Antibody variants against a SnoaL-like domain-containing protein

The target was a SnoaL-like domain-containing protein: MSVIEAYNEAWDSGNVEALENIIHDDCVFNPHVGGITMSKSDILGFVMSGNTPTSEHNRILFENDEVGVAHSIVHFANDSDSEAVMSFMRFKDGQIISMETGATPLSDDYKLIGSDD

The starting antibody Fv, numbered sequentially along each chain, was: VH: EVQLLESGGGLVQPGGSLRLSCAASGFTFSKYRMSWVRQAPGKGLEWVSSINSVKGSAYYADSVKGRFTISRDNSKNTLYLQMNSLRAEDTAVYYCARLPYTGDEFNNYMDVWGQGTTVTVSS VL: QAVLTQPASLSASPGASASLTCTLRSGINVGRYLIYWYQQKPGSPPQYLLRYFGDDFKQQGSGVPSRFSGSKDASANAGILLISGLQSEDEADYYCMIYYNKRVVFGGGTKLTVL

The two are predicted to dock like this:
């Protein structure tokens, strides 16, 4: 199972124990929202906040032992607009050591790759 | 200067209808999520409804679901609350409030509030 | 049973500290929630103060003095707003808020009197 696949599964299930094994202790996460930088403990605290975001249409665009690129549709527990999220990850010792995201809020005009709608 | 100005409050009999408006200025209205929050006399805050910026999906408190409709007209920078089948317990000051632009759950707080408009439901 | 319970009133002296509690209903674990706090002065709309999940996951609202801080008391199942160095302008109503079951839920509010 790839690191990205394990991360997506653990994220979607809110599995904090699995995320502790997937995320490097020195991880730095730069989400697409401005001015926010999160540590491993921040990421785990977010997952434990009682509201676990979910994802669908997960696609691994590139992955090797050093870097990974993924795209997904993220649904937020607070009912804000869902987003198409692109993630860039770096790995160290098979763990995520950095992650940066960019996103587009979904609209009725947004078409998923492979969608016939 | 970012401003929200509510209007349309007044006295109405039980079972009646009223439409509230909130005029927004000083920011790009179409990019922000918006909410209505009410406060009954001498009571606390109660969230009423929210509307998203992109899809315009709307969400309601159980106490008003089916009776109230939130809507927005981005061309007029205006938020609306249509209130039908009004009850005495709907008597309150109604505040218009802005939520941060993104769907970011990290910043899910109401950062700008209007001064409120008073709705009184009395026979 | 209310989702969030706050004491109706609290009094404290200028210069002292006030600890305002926001107790979650039995069965809702405070450790799993971001707790948001708002201040409302008489005749004015509410104003956002801060949010708190844990010491590594918290945020102060713009322009809010550092003497306002958040914490949690796990044994009491409560969020805490601490106001140190109380000033007369801190006299206000204070509301906690969480996002619960896809809805915004406010506490009943605490009236803080500074005597």
């Amino acid at each position: 199972m790839s690191v990205i696949e394990a991360y997506n599964e653990a994220w979607d299930s809110g599995n904090v124990e699995a995320l502790e094994n997937i995320i490097h202790d020195d991880c730095v996460f730069n989400p697409h929202v401005g001015g926010i930088t999160m540590s491993k403990s921040d990421i785990l605290g977010f997952v434990m906040s009682g509201n676990t975001p979910t994802s669908e249409h997960n696609r691994i665009l590139f992955e090797n032992d050093e870097v990974g690129v993924a795209h997904s549709i993220v649904h937020f527990a607070n009912d804000s607009d869902s987003e198409a999220v692109m993630s860039f990850m770096r790995f160290k010792d098979g763990q995520i050591i950095s992650m940066e995201t960019g996103a587009t809020p979904l609209s009725d005009d947004y078409k998923l790759i492979g969608s016939d709608d | 200067e970012v401003q929200l100005l509510e209007s349309g409050g007044g006295l109405v009999q039980p079972g009646g209808s009223l439409r509230l408006s909130c005029a927004a200025s000083g920011f790009t209205f179409s990019k922000y999520r918006m909410s209505w929050v009410r406060q009954a006399p001498g009571k606390g805050l109660e969230w009423v409804s929210s509307i998203n910026s992109v899809k315009g999906s709307a969400y309601y408190a159980d106490s008003v679901k089916g009776r109230f409709t939130i809507s927005r007209d981005n061309s007029k920078n205006t938020l609306y609350l249509q209130m039908n089948s009004l009850r005495a317990e709907d008597t309150a000051v109604y505040y218009c409030a802005r939520l941060p632009y993104t769907g970011d759950e990290f910043n899910n707080y109401m950062d700008v509030w209007g001064q409120g408009t008073t709705v009184t439901v009395s026979s | 049973q209310a989702v969030l319970t706050q004491p109706a009133s609290l009094s404290a002296s200028p210069g002292a500290s006030a600890s305002l509690t926001c107790t979650l209903r039995s069965g809702i674990n405070v450790g799993r929630y971001l707790i948001y706090w708002y201040q409302q002065k008489p005749g004015s709309p509410p104003q956002y103060l801060l949010r708190y999940f844990g010491d590594d996951f918290k945020q102060q609202g713009s322009g809010v003095p550092s003497r306002f801080s958040g914490s949690k008391d796990a044994s009491a199942n409560a969020g805490i707003l601490l106001i140190s160095g109380l000033q007369s302008e801190d006299e206000a109503d204070y509301y906690c808020m969480i996002y619960y079951n896809k809805r915004v839920v406010f506490g009943g509010g605490t009236k803080l009197t500074v005597l």

All structures and effects on binding were computed, not measured, and reflect how a predictive model judged the interface.

Round 1. Heavy-chain G103L replaced a CDR-H3 glycine whose backbone hydrogen-bonded to target S80. Computed binding went down. The complex could not be modelled reliably, so it was only a guess that leucine fitted this part of the loop poorly.

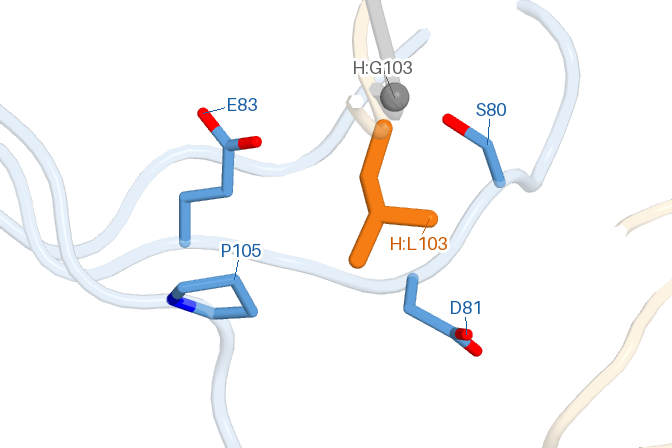
Heavy-chain G103L near target S80, D81, E83 and P105, with the old side chain gray, the new one orange and target residues blue. Each close-up shows one of several predicted models, with close polar atoms joined by dashes; some don't hold up in repeat predictions, and the text doesn't count them.

Round 2. Heavy-chain N52L changed a CDR-H2 asparagine that lay against target S80 and D81, hydrogen-bonding to D81 and the D79 backbone. Computed binding fell sharply, and no dependable structure emerged. Leucine is similar in size but has no polar groups, which probably made it a poor partner for this acidic loop.

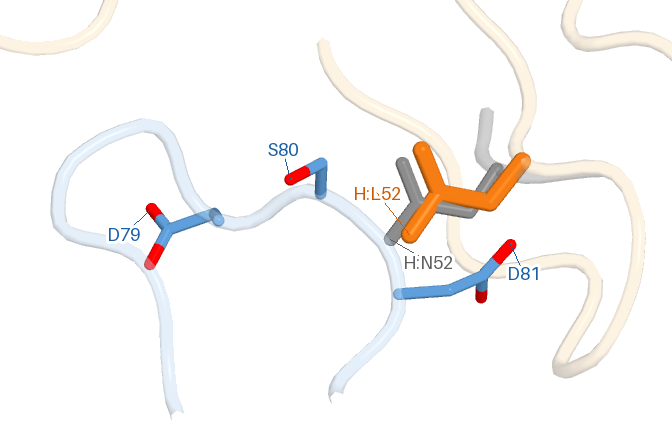
Heavy-chain N52L beside target D79, S80 and D81.

Round 3. Light-chain V104R replaced a CDR-L3 valine that had no consistent contact with the target. Computed binding rose sharply, and this variant became the current lead. The arginine formed a salt bridge with target D79, which also gained a salt bridge from heavy-chain R33 and a hydrogen bond from heavy-chain S50. Surrounding that carboxylate with complementary partners apparently outweighed a few contacts lost elsewhere.

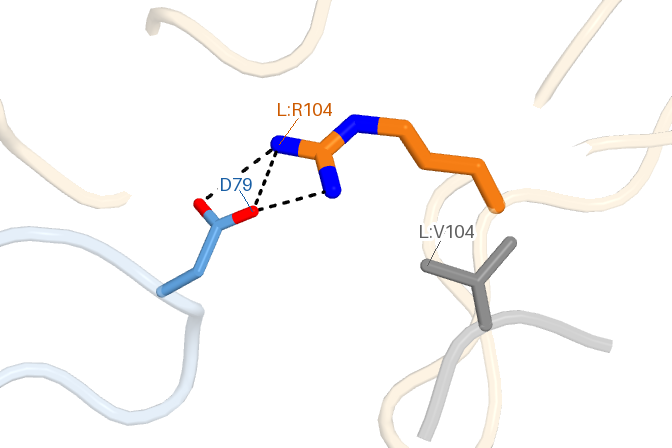
Light-chain V104R with target D79.

Round 4. Light-chain R104G removed the side chain that paired with target D79. The result was a large drop in computed binding. The model could not place the antibody with confidence, but the missing charge pair was the likely cause.

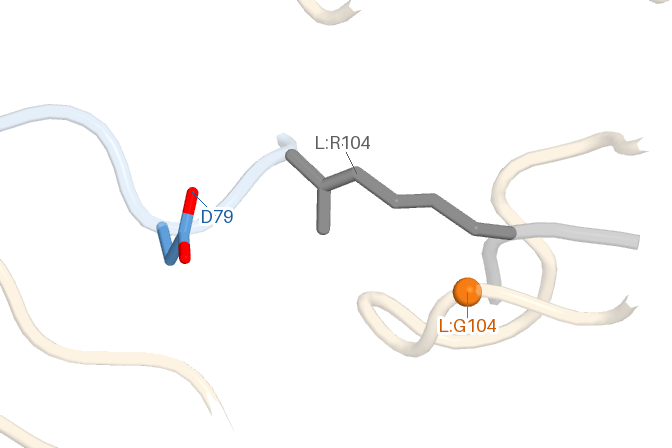
Light-chain R104G with target D79.

Round 5. Heavy-chain S50R put arginine in place of the CDR-H2 serine hydrogen-bonded to target D79. Computed binding declined. The arginine bonded to the target N78 backbone instead, while heavy-chain R33 lost its salt bridge and heavy-chain S53 its bonds to target D81. The extra positive side chain seemed to disrupt an already well-supplied network.

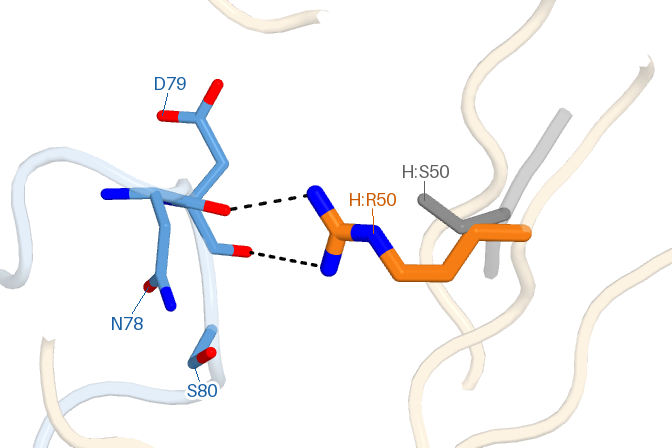
Heavy-chain S50R near target N78, D79 and S80.

Round 6. Heavy-chain E105W and N107Y altered CDR-H3, where the glutamate rested against target F46, P53 and F76 and the asparagine grazed target V33. Together they lowered computed binding. Tryptophan kept the glutamate's neighbors and added target T52, while tyrosine reached target I36. These added contacts did not explain the loss.

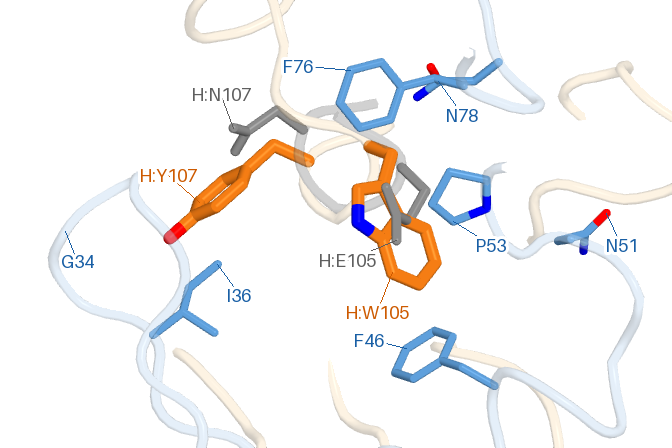
Heavy-chain E105W and N107Y among target I36, F46, P53 and F76.

Round 7. Heavy-chain R33Y replaced the CDR-H1 arginine that salt-bridged target D79 and hydrogen-bonded to target S80. Computed binding went down. Tyrosine leaned on S80 and bonded to the target D81 backbone, but a neutral ring probably could not make up for the charge pair. Heavy-chain S53 also lost its bonds to D81.

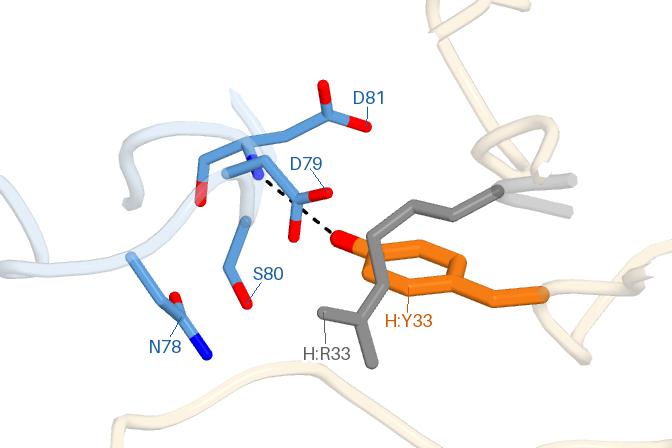
Heavy-chain R33Y beside target N78 through D81.

Round 8. Heavy-chain G103K was combined with light-chain D56E in CDR-L2. The glycine had only brushed target F76, S80 and E83, and the aspartate target T37 and D42. Computed binding fell. Lysine lay against target D81, and glutamate remained peripheral. Heavy-chain K55 lost its bonds to target D81 and D108, a possible cause that could not be assigned to either mutation alone.

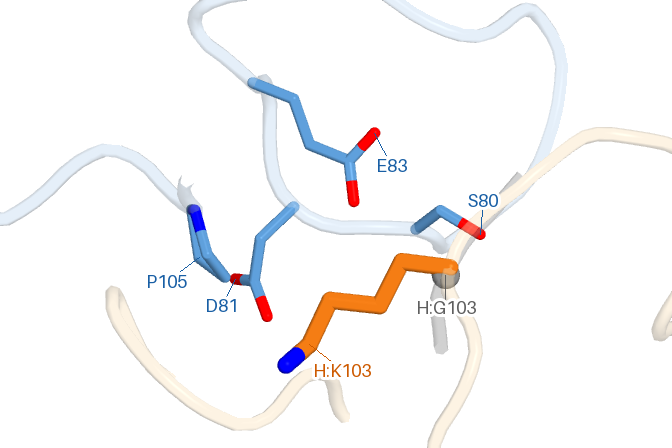
Heavy-chain G103K near target S80, D81, E83 and P105.

Round 9. Light-chain R104Y exchanged the arginine paired with target D79 for tyrosine. This reduced computed binding. Tyrosine still touched D79 and hydrogen-bonded to it, perhaps explaining why it cost less than glycine. With valine, glycine and tyrosine all trailing arginine, positive charge appeared to matter here.

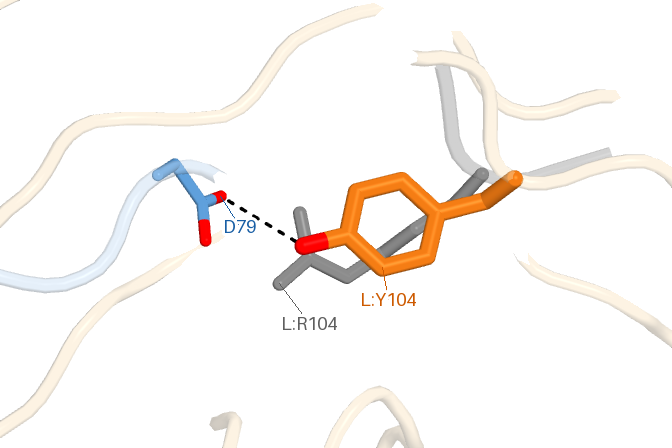
Light-chain R104Y with target D79.

Round 10. Heavy-chain D104S came with light-chain R32Y in CDR-L1. The aspartate had contacted target V33 and F76 while its backbone bonded to target N78 and S80; the arginine had rested on target M48 and S49. Computed binding went up, and both mutations joined the current lead. Serine kept the backbone bonds, and tyrosine covered target G45 as well as M48 and S49. Removing a negative charge near hydrophobic residues may have helped, as may laying a ring against the target helix.

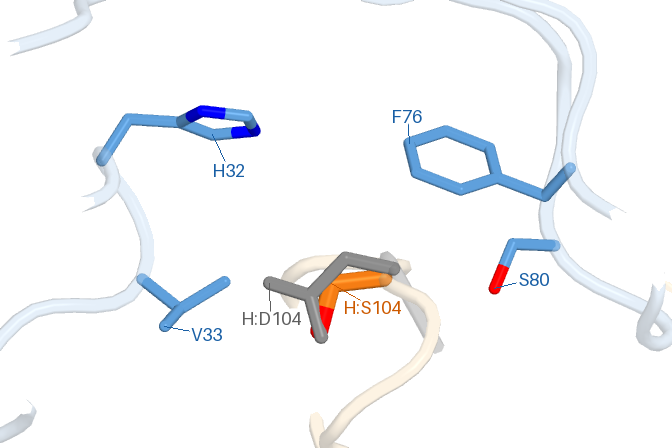
Heavy-chain D104S among target H32, V33, F76 and S80.

Round 11. Heavy-chain N52F and light-chain Y32D replaced the asparagine touching target D81 and the tyrosine covering target G45, M48 and S49. Computed binding dropped steeply. Phenylalanine sat against target D79 and S80, while aspartate no longer reached M48. A nonpolar ring beside an acidic loop and a charge on a mostly nonpolar helix face were both plausible culprits.

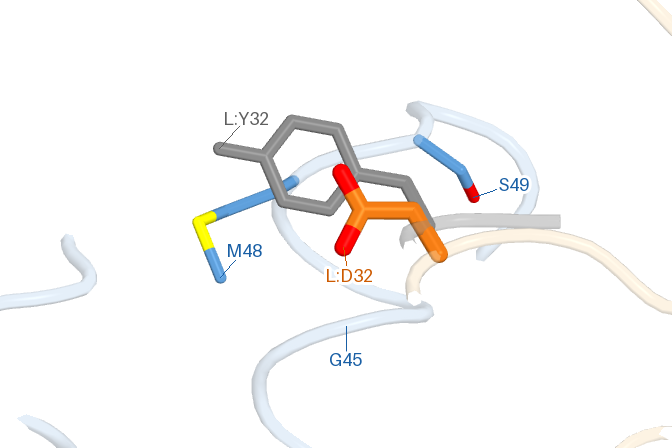
Light-chain Y32D beside target G45, M48 and S49.

Round 12. Heavy-chain T102R and G103P changed adjacent CDR-H3 residues. Threonine had contacted target V33, while glycine skimmed target H32, V33, F76, S80 and E83. Computed binding rose, and the current lead took on both. Arginine kept the V33 contact and hydrogen-bonded to the backbone of target P31 and H32, while proline settled against F76 and E83. The new bonds, a stiffer loop or both could have been responsible.

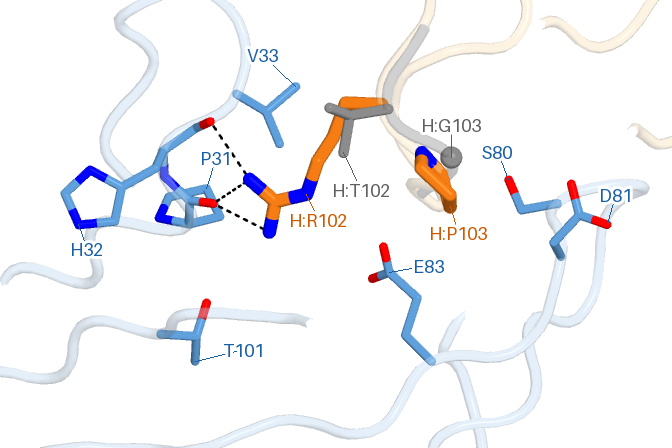
Heavy-chain T102R and G103P near target P31, H32, V33, S80, D81 and E83.

Round 13. Light-chain Y99G removed a CDR-L3 ring that lay against target N78, at a position whose backbone bonded to target N51. Computed binding went down sharply. Glycine kept only a faint contact with N51, suggesting that the tyrosine had both supplied packing and held its backbone in place.

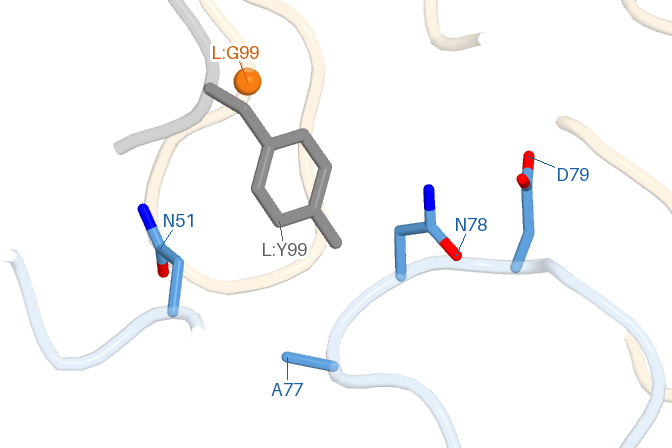
Light-chain Y99G near target N51, A77, N78 and D79.

Round 14. Heavy-chain S50Y and light-chain D56R replaced the serine bonded to target D79 and an aspartate close to the similarly charged target D42. Computed binding held about level, and neither was kept. Tyrosine touched D79 and bonded to its backbone; arginine met target T37, adding a hydrogen bond between their backbones. Heavy-chain R33 lost its salt bridge to D79, so gains and losses may have cancelled.

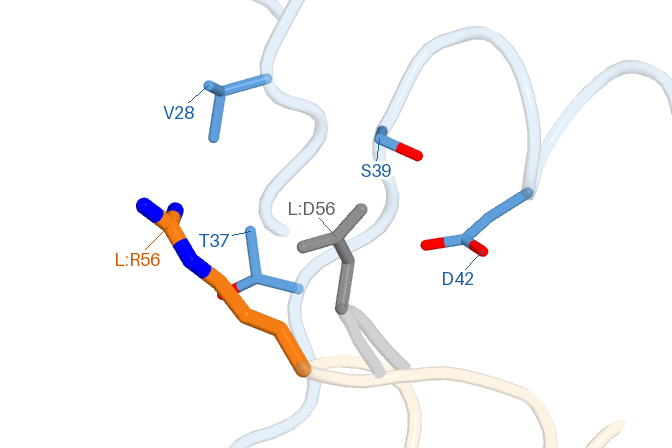
Light-chain D56R near target V28, T37, S39 and D42.

Round 15. Heavy-chain P103A and light-chain F57R changed the proline against target F76 and E83 and a CDR-L2 phenylalanine against target I36, M38 and D42. Computed binding decreased. Alanine kept the proline's contacts, but arginine only grazed target G35, I36 and T37, and heavy-chain R102 lost its bond to target H32. Lost hydrophobic packing or a looser CDR-H3 could have accounted for the decline.

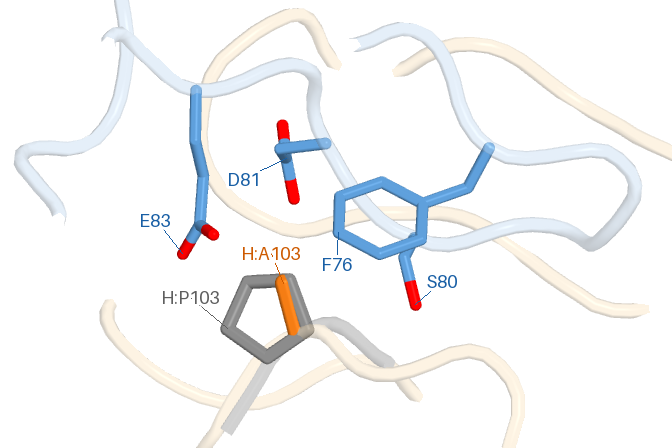
Heavy-chain P103A among target F76, S80, D81 and E83.

The best design was the lead from round 12, carrying heavy-chain T102R, G103P and D104S with light-chain R32Y and V104R. Its interface was modelled with confidence, and its computed binding was far above the starting antibody's.

Its sequence was: VH: EVQLLESGGGLVQPGGSLRLSCAASGFTFSKYRMSWVRQAPGKGLEWVSSINSVKGSAYYADSVKGRFTISRDNSKNTLYLQMNSLRAEDTAVYYCARLPYRPSEFNNYMDVWGQGTTVTVSS VL: QAVLTQPASLSASPGASASLTCTLRSGINVGYYLIYWYQQKPGSPPQYLLRYFGDDFKQQGSGVPSRFSGSKDASANAGILLISGLQSEDEADYYCMIYYNKRRVFGGGTKLTVL

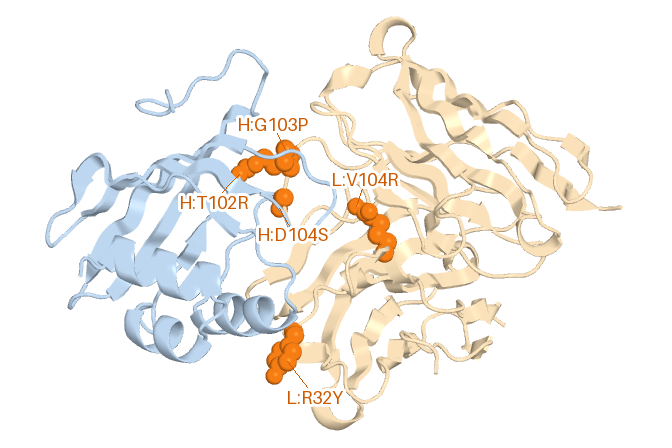
The final complex, with the target pale blue, the antibody pale orange and side chains that differ from the start as orange spheres.

The predictions favored a polar network around the target's N78–D81 loop. Arginines at light-chain 104 and heavy-chain 33 paired with target D79, supported by a small hydrogen-bonding serine at heavy-chain 50. Polar heavy-chain N52 and S53 met target D81, and aromatic light-chain Y99 covered target N78.

Elsewhere, the favored design placed rings on less polar surfaces: light-chain Y32 on the target helix around M48, light-chain F57 on target I36 and M38, and the untested heavy-chain F106 on target F46. Arginine, proline and serine at heavy-chain 102–104 combined backbone hydrogen bonds with close packing, although these entered through paired mutations. The predictions argued against neutralizing the arginines at target D79, putting nonpolar residues at heavy-chain 52, stripping the ring from light-chain 99, or adding bulk to CDR-H3 simply to touch more of the target.